The starting design is a 71-residue minibinder with three helices, set against a pyridoxamine 5'-phosphate oxidase N-terminal domain-containing protein from the Terrabacteria group.

Target sequence: MSRRDQIRMTDEEIRAFLEEQRTLQVATIDHDGYPHLVAMWYVLINDEIAFWTYAKSQKAVNLRRDPRLTCLVEAGQRYDELRGVQVKGKAVMSDDPATVLHLGEAIWERYTGPLNENTRSMVEAQATKRVAIFVKPVEITSWDHRKLGGAY

Starting design: GSGIIYSKGEAERAVKEARRVMEDEFGKKLAKKKIKPYEEELDLVLKGKKTQKETDELADLALRTIPFLRQ

Predicted starting complex, target first:
Amino acid sequence: MSRRDQIRMTDEEIRAFLEEQRTLQVATIDHDGYPHLVAMWYVLINDEIAFWTYAKSQKAVNLRRDPRLTCLVEAGQRYDELRGVQVKGKAVMSDDPATVLHLGEAIWERYTGPLNENTRSMVEAQATKRVAIFVKPVEITSWDHRKLGGAY
Amino acid sequence: GSGIIYSKGEAERAVKEARRVMEDEFGKKLAKKKIKPYEEELDLVLKGKKTQKETDELADLALRTIPFLRQ
Repeated sequence: MSRRDQIRMTDEEIRAFLEEQRTLQVATIDHDGYPHLVAMWYVLINDEIAFWTYAKSQKAVNLRRDPRLTCLVEAGQRYDELRGVQVKGKAVMSDDPATVLHLGEAIWERYTGPLNENTRSMVEAQATKRVAIFVKPVEITSWDHRKLGGAY
Repeated sequence: GSGIIYSKGEAERAVKEARRVMEDEFGKKLAKKKIKPYEEELDLVLKGKKTQKETDELADLALRTIPFLRQ
């Protein structure tokens, strides 16, 4: 068994890791081929990464031109604790009001707190300027150095 | 919670900043309506009518609202 195979996460471990972590690094392709890289808040929808963003943002412009993106979630500060999941994928964008609102409500609940009439009204107002982005995976790479058991 | 303990002054500054961000996003009229529950709670905090836990929860909510609105 190769070291790459030894440290690879199972699908369940990937899901758990993505549910545990809080920051997604998102790379999209600028018009000149340079990567545009930003940190995003995200949720899992049907076990796939999803987020929303201002519809006129650079990442939204980039994805309308070229839907390819790479997402990274990682953790750890010492070699023996490093974990990560990289998703190479294609964005499916939606401006459907119900879809955008549902996603914004999920993000609010994950990162900010419970919804009530006031906070739901705020998410609704925010949603009018946002687009939903669903990441359809092409290739997933993962690593969990804790599986090395101290052997390097 | 975040586990951070906030003074009444820190809670006040957090709510004021959240209002400013809402004004940038929604304009002053709609922001006034949306910040109103935060400001009502803050008034009680400043009058000493809320616990430390309730003060921390208000501050934390206000501070988490800001990055949500910026995304």

The binder's first two helices lie along the target helix carrying M122 and Q126. Its third helix sets F68 among the target's W52, I107, W108, V123 and Q126, and its last residue, Q71, reaches the strands around W41. All structures and outcomes here are computed, and none has been confirmed by experiment.

## The end of helix 3

What happens with F68V+L69N? F68 sits in that largely hydrophobic pocket, while L69 rests on the target's M122 and Q126. By the model, this candidate is far less likely to bind, and it has no reliable placement. Shrinking one nonpolar side chain and making its neighbor polar probably removes too much hydrophobic contact.

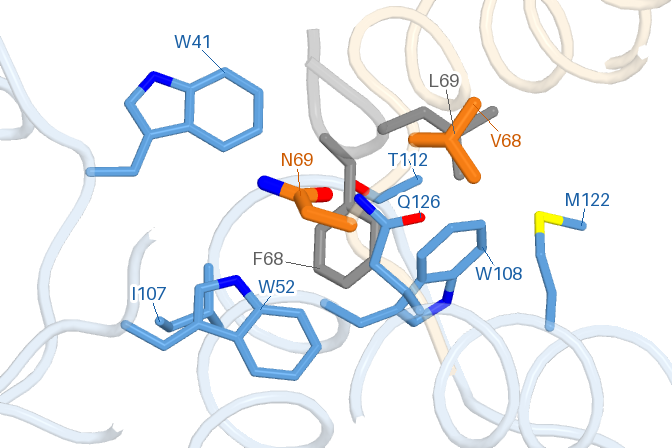
F68V+L69N laid onto the earlier design's pose near the target's W52, W108 and M122, with old side chains gray, new ones orange and target residues blue. Dashes in these pictures mark polar contacts in a single prediction; a bond that most other predictions lack is treated as absent in the text.

## Either side of F68

How does P67V+L69M fare? P67 touches the target's W41, and L69, besides its side-chain contacts, makes backbone hydrogen bonds to the target's Q126 and R130. The model finds it far more likely to bind, making it the best design so far. V67 still meets W41, and M69 keeps those bonds but leaves M122, which the binder's T65 now touches. Replacing proline may steady the helix, though neither mutation is tested alone.

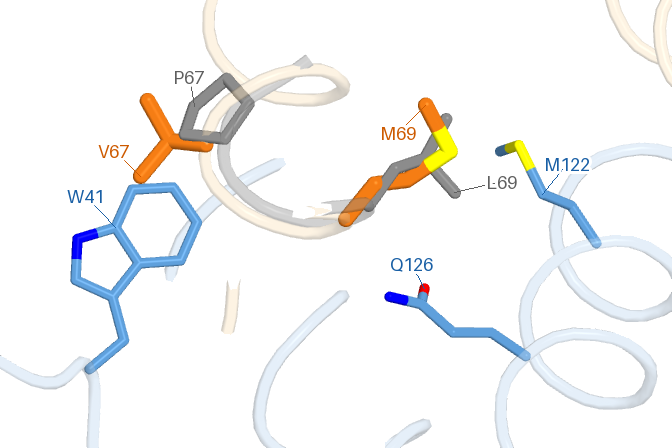
P67V+L69M beside the target's W41, M122 and Q126.

## A mutation in each helix

What about F26Y+K33F+L61V? F26 covers the target's M122, A125 and Q126, while K33 only grazes N118, and L61 brushes W108 and T112. Binding is far less likely, by the model. Y26 hydrogen-bonds to the M122 backbone but loses Q126, F33 adds no contact, and V61 loses touch. Valine's poor fit to helices may contribute, but the contacts single out no cause.

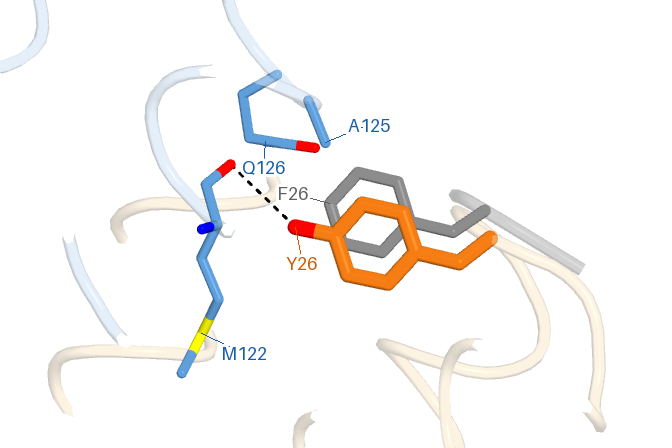
F26Y with the target's M122, A125 and Q126.

## Two aromatic substitutions

Where does E25F+F68W lead? E25 forms a salt bridge with the target's R130 and a backbone hydrogen bond to K129, and F68 occupies the pocket. The model rates this candidate far less likely to bind and cannot place it with confidence. Tryptophan may crowd the pocket, while phenylalanine cannot pair with R130's charge.

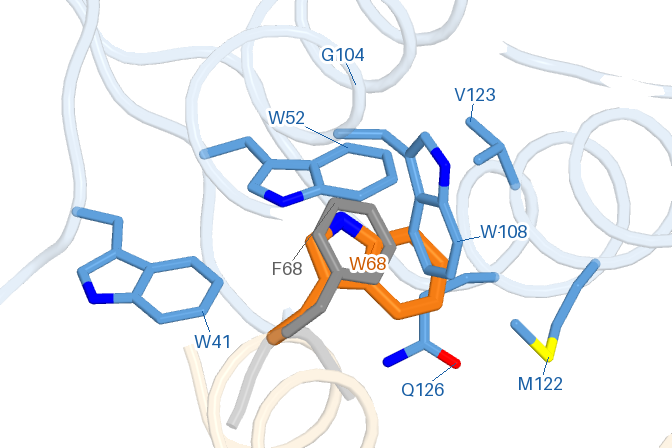
F68W among the target's W52, W108 and V123.

## Two charges and a ring

How does the interface take E25L+R64Q+F68Y? Along with the salt bridge and pocket residues, this changes R64, which hydrogen-bonds to the target's Y111 backbone and touches T112, close to the likewise positive R22. It is far less likely to bind in the model's view, with no dependable pose. Losing E25's charge may matter, but the mutations cannot be separated here.

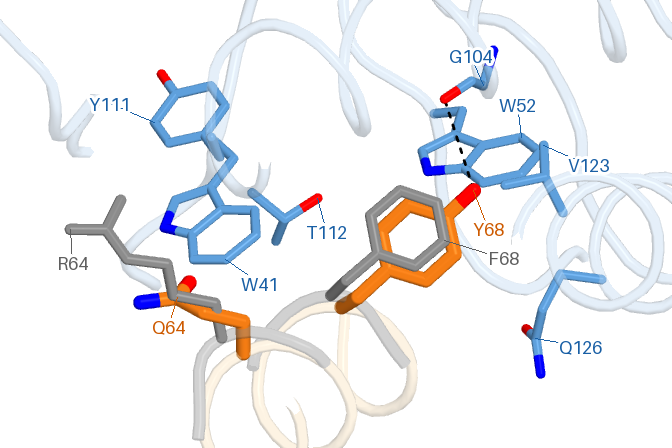
R64Q and F68Y near the target's W52, Y111 and T112.

## Positions 25 and 64

What does E25F+R64K do? It replaces the same partners of the target's R130 and Y111, leaving F68 in place. By the model, it is less likely to bind. K64 keeps the contacts with Y111 and T112 and adds W41, whereas F25 only skims the target. That makes the missing glutamate the likelier cause.

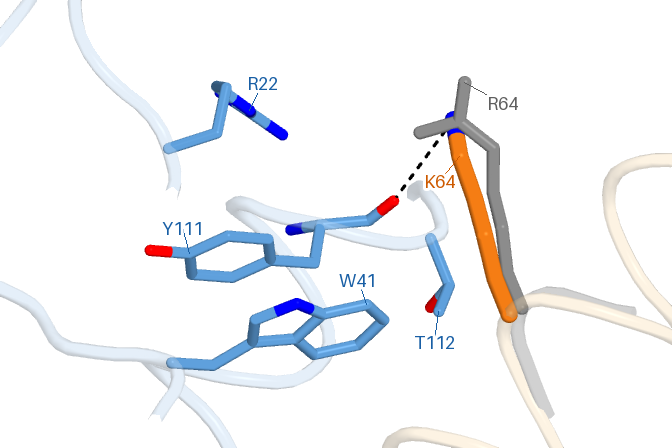
R64K beside the target's R22, W41, Y111 and T112.

## Three nonpolar positions

What comes of F26W+L61T+M69F? F26 lies across the target's M122, A125 and Q126, L61 is at the margin near W108, and M69 rests on Q126. The prediction is that binding becomes far less likely, and no trustworthy pose emerges. The larger rings may not fit, or threonine may weaken helix 3.

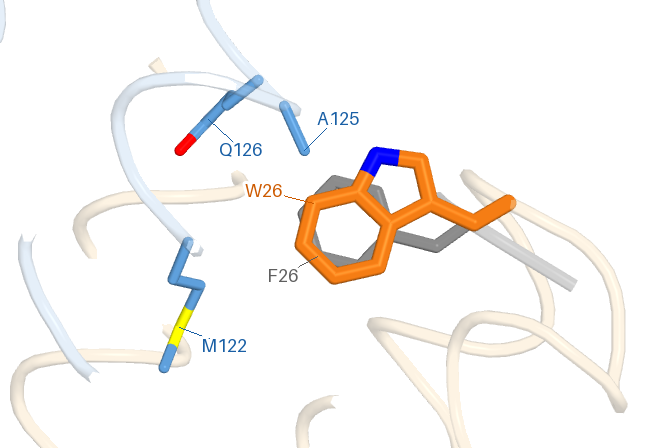
F26W by the target's M122, A125 and Q126.

## Two lysines and a methionine

How about K33R+K34F+M69L? K33 grazes the target's N118, K34 hydrogen-bonds to N118 and S121 and leans on M122, and M69 touches Q126. This candidate is far more likely to bind, by the model, and becomes the best design so far, with V67 carried along.

R33 now hydrogen-bonds to S121. F34 keeps the backbone bond to N118 and spreads over S121, M122 and A125, while position 69 returns to leucine with its backbone bonds intact. Fuller coverage of this target helix plausibly helps, although no single mutation can be credited.

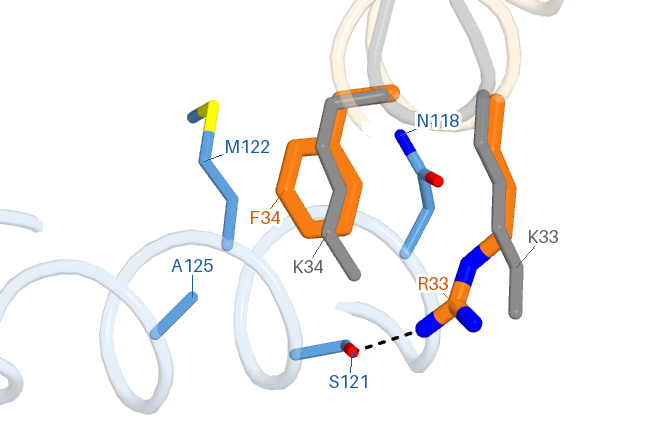
K33R and K34F against the target's N118, S121, M122 and A125.

## The binder's C-terminal stretch

What is the effect of V67L+F68R+Q71D? V67 and Q71 both touch the target's W41, Q71 also bonds to its backbone, and F68's pocket contacts now include G104. The model judges binding far less likely and settles on no credible arrangement. Burying arginine's charge among hydrophobic residues is the most plausible problem.

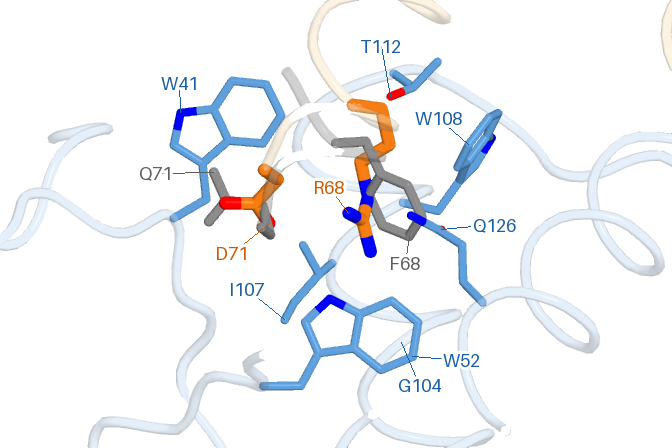
F68R and Q71D near the target's W41, W52 and W108.

## Three phenylalanines

How does F26Y+F34N+F68Y compare? F26 and F34 share the target's M122 and A125, and F68 fills the pocket. By the model, it is about as likely to bind, so the best design so far stands.

Y26 keeps M122 and A125, N34 hydrogen-bonds to N118 and S121, and Y68 stays in the pocket and bonds to the G104 backbone. New polar contacts may offset lost nonpolar ones. Both tyrosines appeared in earlier setbacks, so their effect seems to depend on the surrounding mutations.

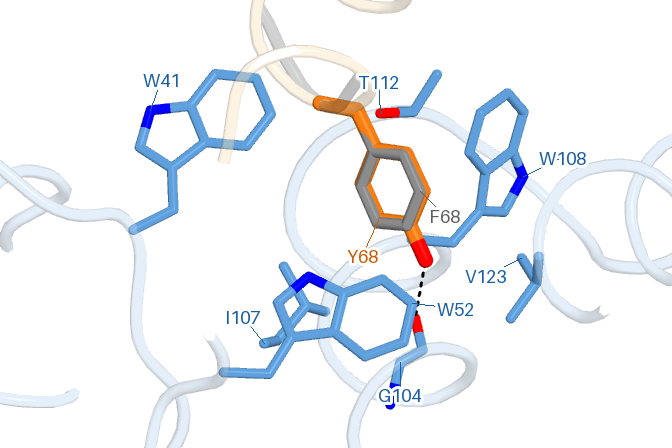
F68Y among the target's W52, G104, I107 and W108.

## One helical turn apart

What follows from R64Q+F68L? R64 bonds to the target's Y111 backbone near R22, and F68 reaches W52, I107 and V123. The modelled likelihood of binding is essentially unchanged, and neither mutation is kept. Q64 preserves the bond without a positive charge. L68 touches W41 and W108 but less of the pocket, and the binder's L69 moves against W108, perhaps compensating.

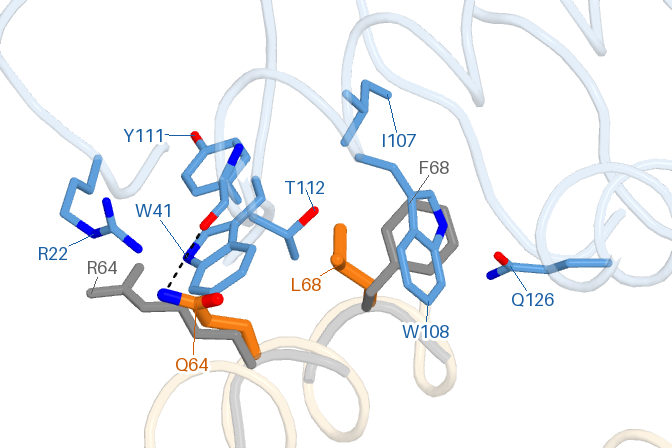
R64Q+F68L near the target's W41, W108 and Y111.

## Helix 3 and the tail

And R64E+F68W+Q71G? The original residues hold the target's Y111 backbone, the pocket and W41, respectively. This candidate is far less likely to bind, according to the model. W68 enters the pocket, but E64 loses the Y111 bond, G71 loses contact, and the binder's M22 and E25 lose their partners, M122 and R130. The bulkier ring may displace the binder, though the other mutations could contribute.

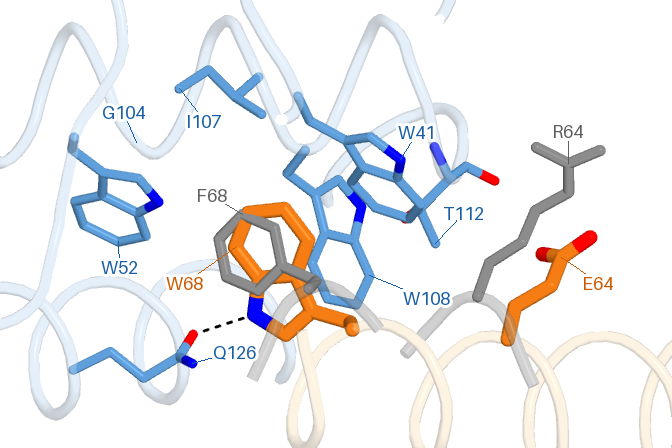
R64E and F68W with the target's W41, W52, W108 and T112.

## Around the pocket

How does F26L+T65S+V67N turn out? F26 and T65 both meet the target's M122, T65 also touches W108, and V67 rests on W41. Binding is less likely, by the model. N67 stays on W41, but L26 and S65 both lose M122. The binder's L69 picks it up, apparently without making up for the thinner coverage.

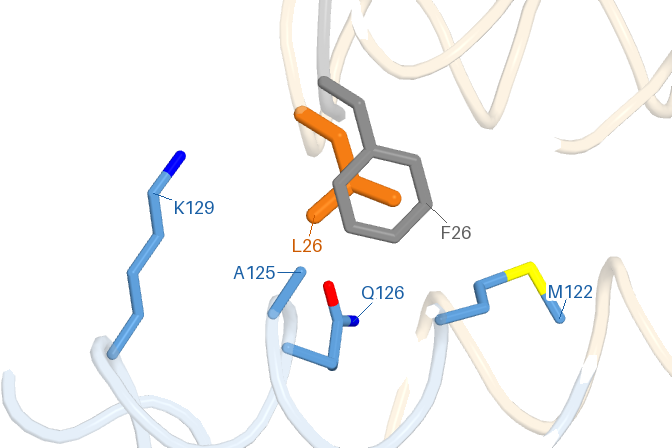
F26L beside the target's M122, A125 and Q126.

## An isoleucine and two tyrosines

What changes with M22I+E25Y+R64Y? The binder's M22 touches the target's M122, E25 pairs with R130, and R64 bonds to the Y111 backbone. The model makes this candidate less likely to bind. I22 keeps its contact, but Y25 has no lasting partner, and Y64 lies on W41 and T112 without the hydrogen bond. Losing both polar links probably explains the decline.

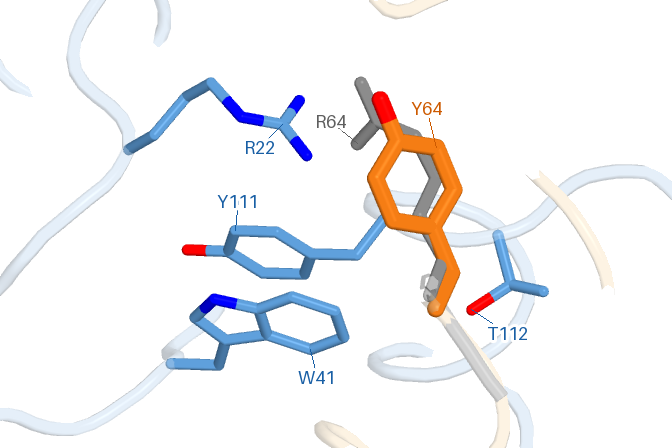
R64Y near the target's R22, W41, Y111 and T112.

## Positions 38 and 69

What does the model make of Y38M+L69H? Y38 lightly brushes the target's W108, T119 and M122, while L69 bonds to Q126 and R130 through its backbone. It comes out less likely to bind. M38 loses contact, yet H69 gains M122 and hydrogen-bonds to Q126. The contacts do not clearly explain the drop.

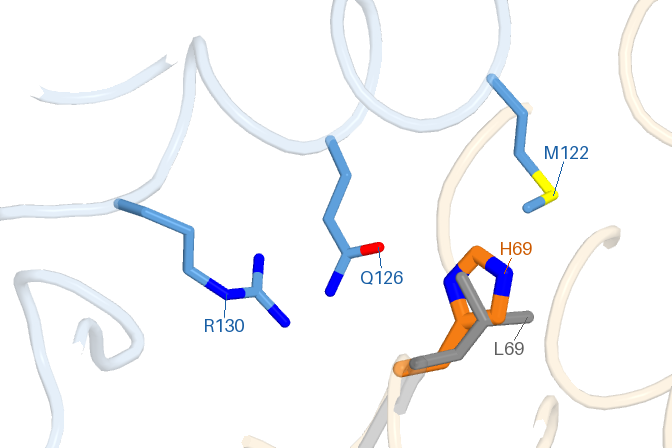
L69H with the target's M122, Q126 and R130.

## Helix 2 and the tail

Where does R33S+Q71L land? R33 hydrogen-bonds to the target's S121, and Q71 to the W41 backbone. By the model, binding is about equally likely, so the mutations are not kept. Both bonds disappear, as does E25's salt bridge, but L71 rests on M40 and W41 and makes a backbone bond to R130. These gains may balance the losses.

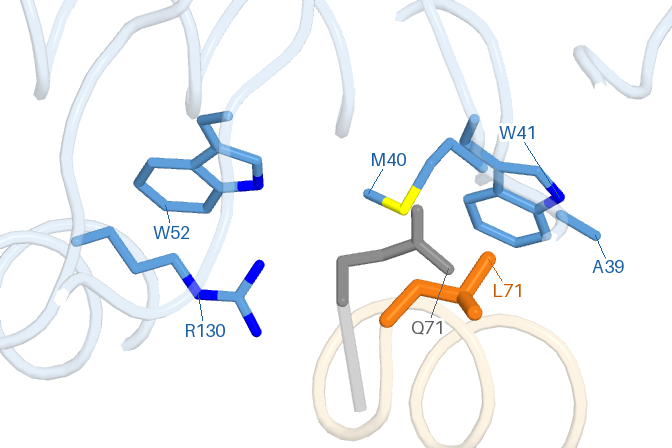
Q71L against the target's M40, W41 and R130.

## What this target wants

The best design overall comes from K33R+K34F+M69L and differs from the start by K33R+K34F+P67V. It has a confidently predicted interface and is far more likely to bind than the starting design, by the model.

Final design: GSGIIYSKGEAERAVKEARRVMEDEFGKKLAKRFIKPYEEELDLVLKGKKTQKETDELADLALRTIVFLRQ

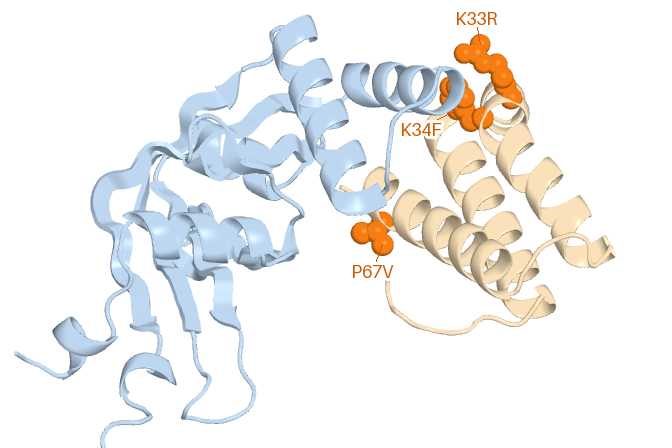
The final complex, with the target pale blue, the binder pale orange and side chains that differ from the start shown as orange spheres.

The predictions favor an uncharged, fairly large side chain at binder position 68, in the pocket by the target's W52 and W108. Phenylalanine is the choice retained, and tyrosine and leucine are tolerated in some combinations. Valine, tryptophan and arginine appear only in far poorer candidates.

They also favor covering the target's M122 and A125 with the binder's F26 and F34, with R33 reaching S121, although a combination with polar replacements at 26 and 34 does about as well. On helix 3, V67 against the target's W41 and leucine or methionine at 69 accompany the predicted gains.

At the edges, the model prefers glutamate at binder position 25, facing the target's R130. Every candidate replacing it does worse, although the salt bridge itself can lapse without a net cost. Position 64 suits a hydrogen-bond donor that reaches the target's Y111 backbone, such as arginine or glutamine, and position 71 suits glutamine or leucine against W41.

Changes to avoid, on these predictions, are burying a charge in the pocket, overfilling it, and thinning the cover over the target's M122 without adding polar contacts. Because every candidate combines mutations, each single-position preference remains an inference.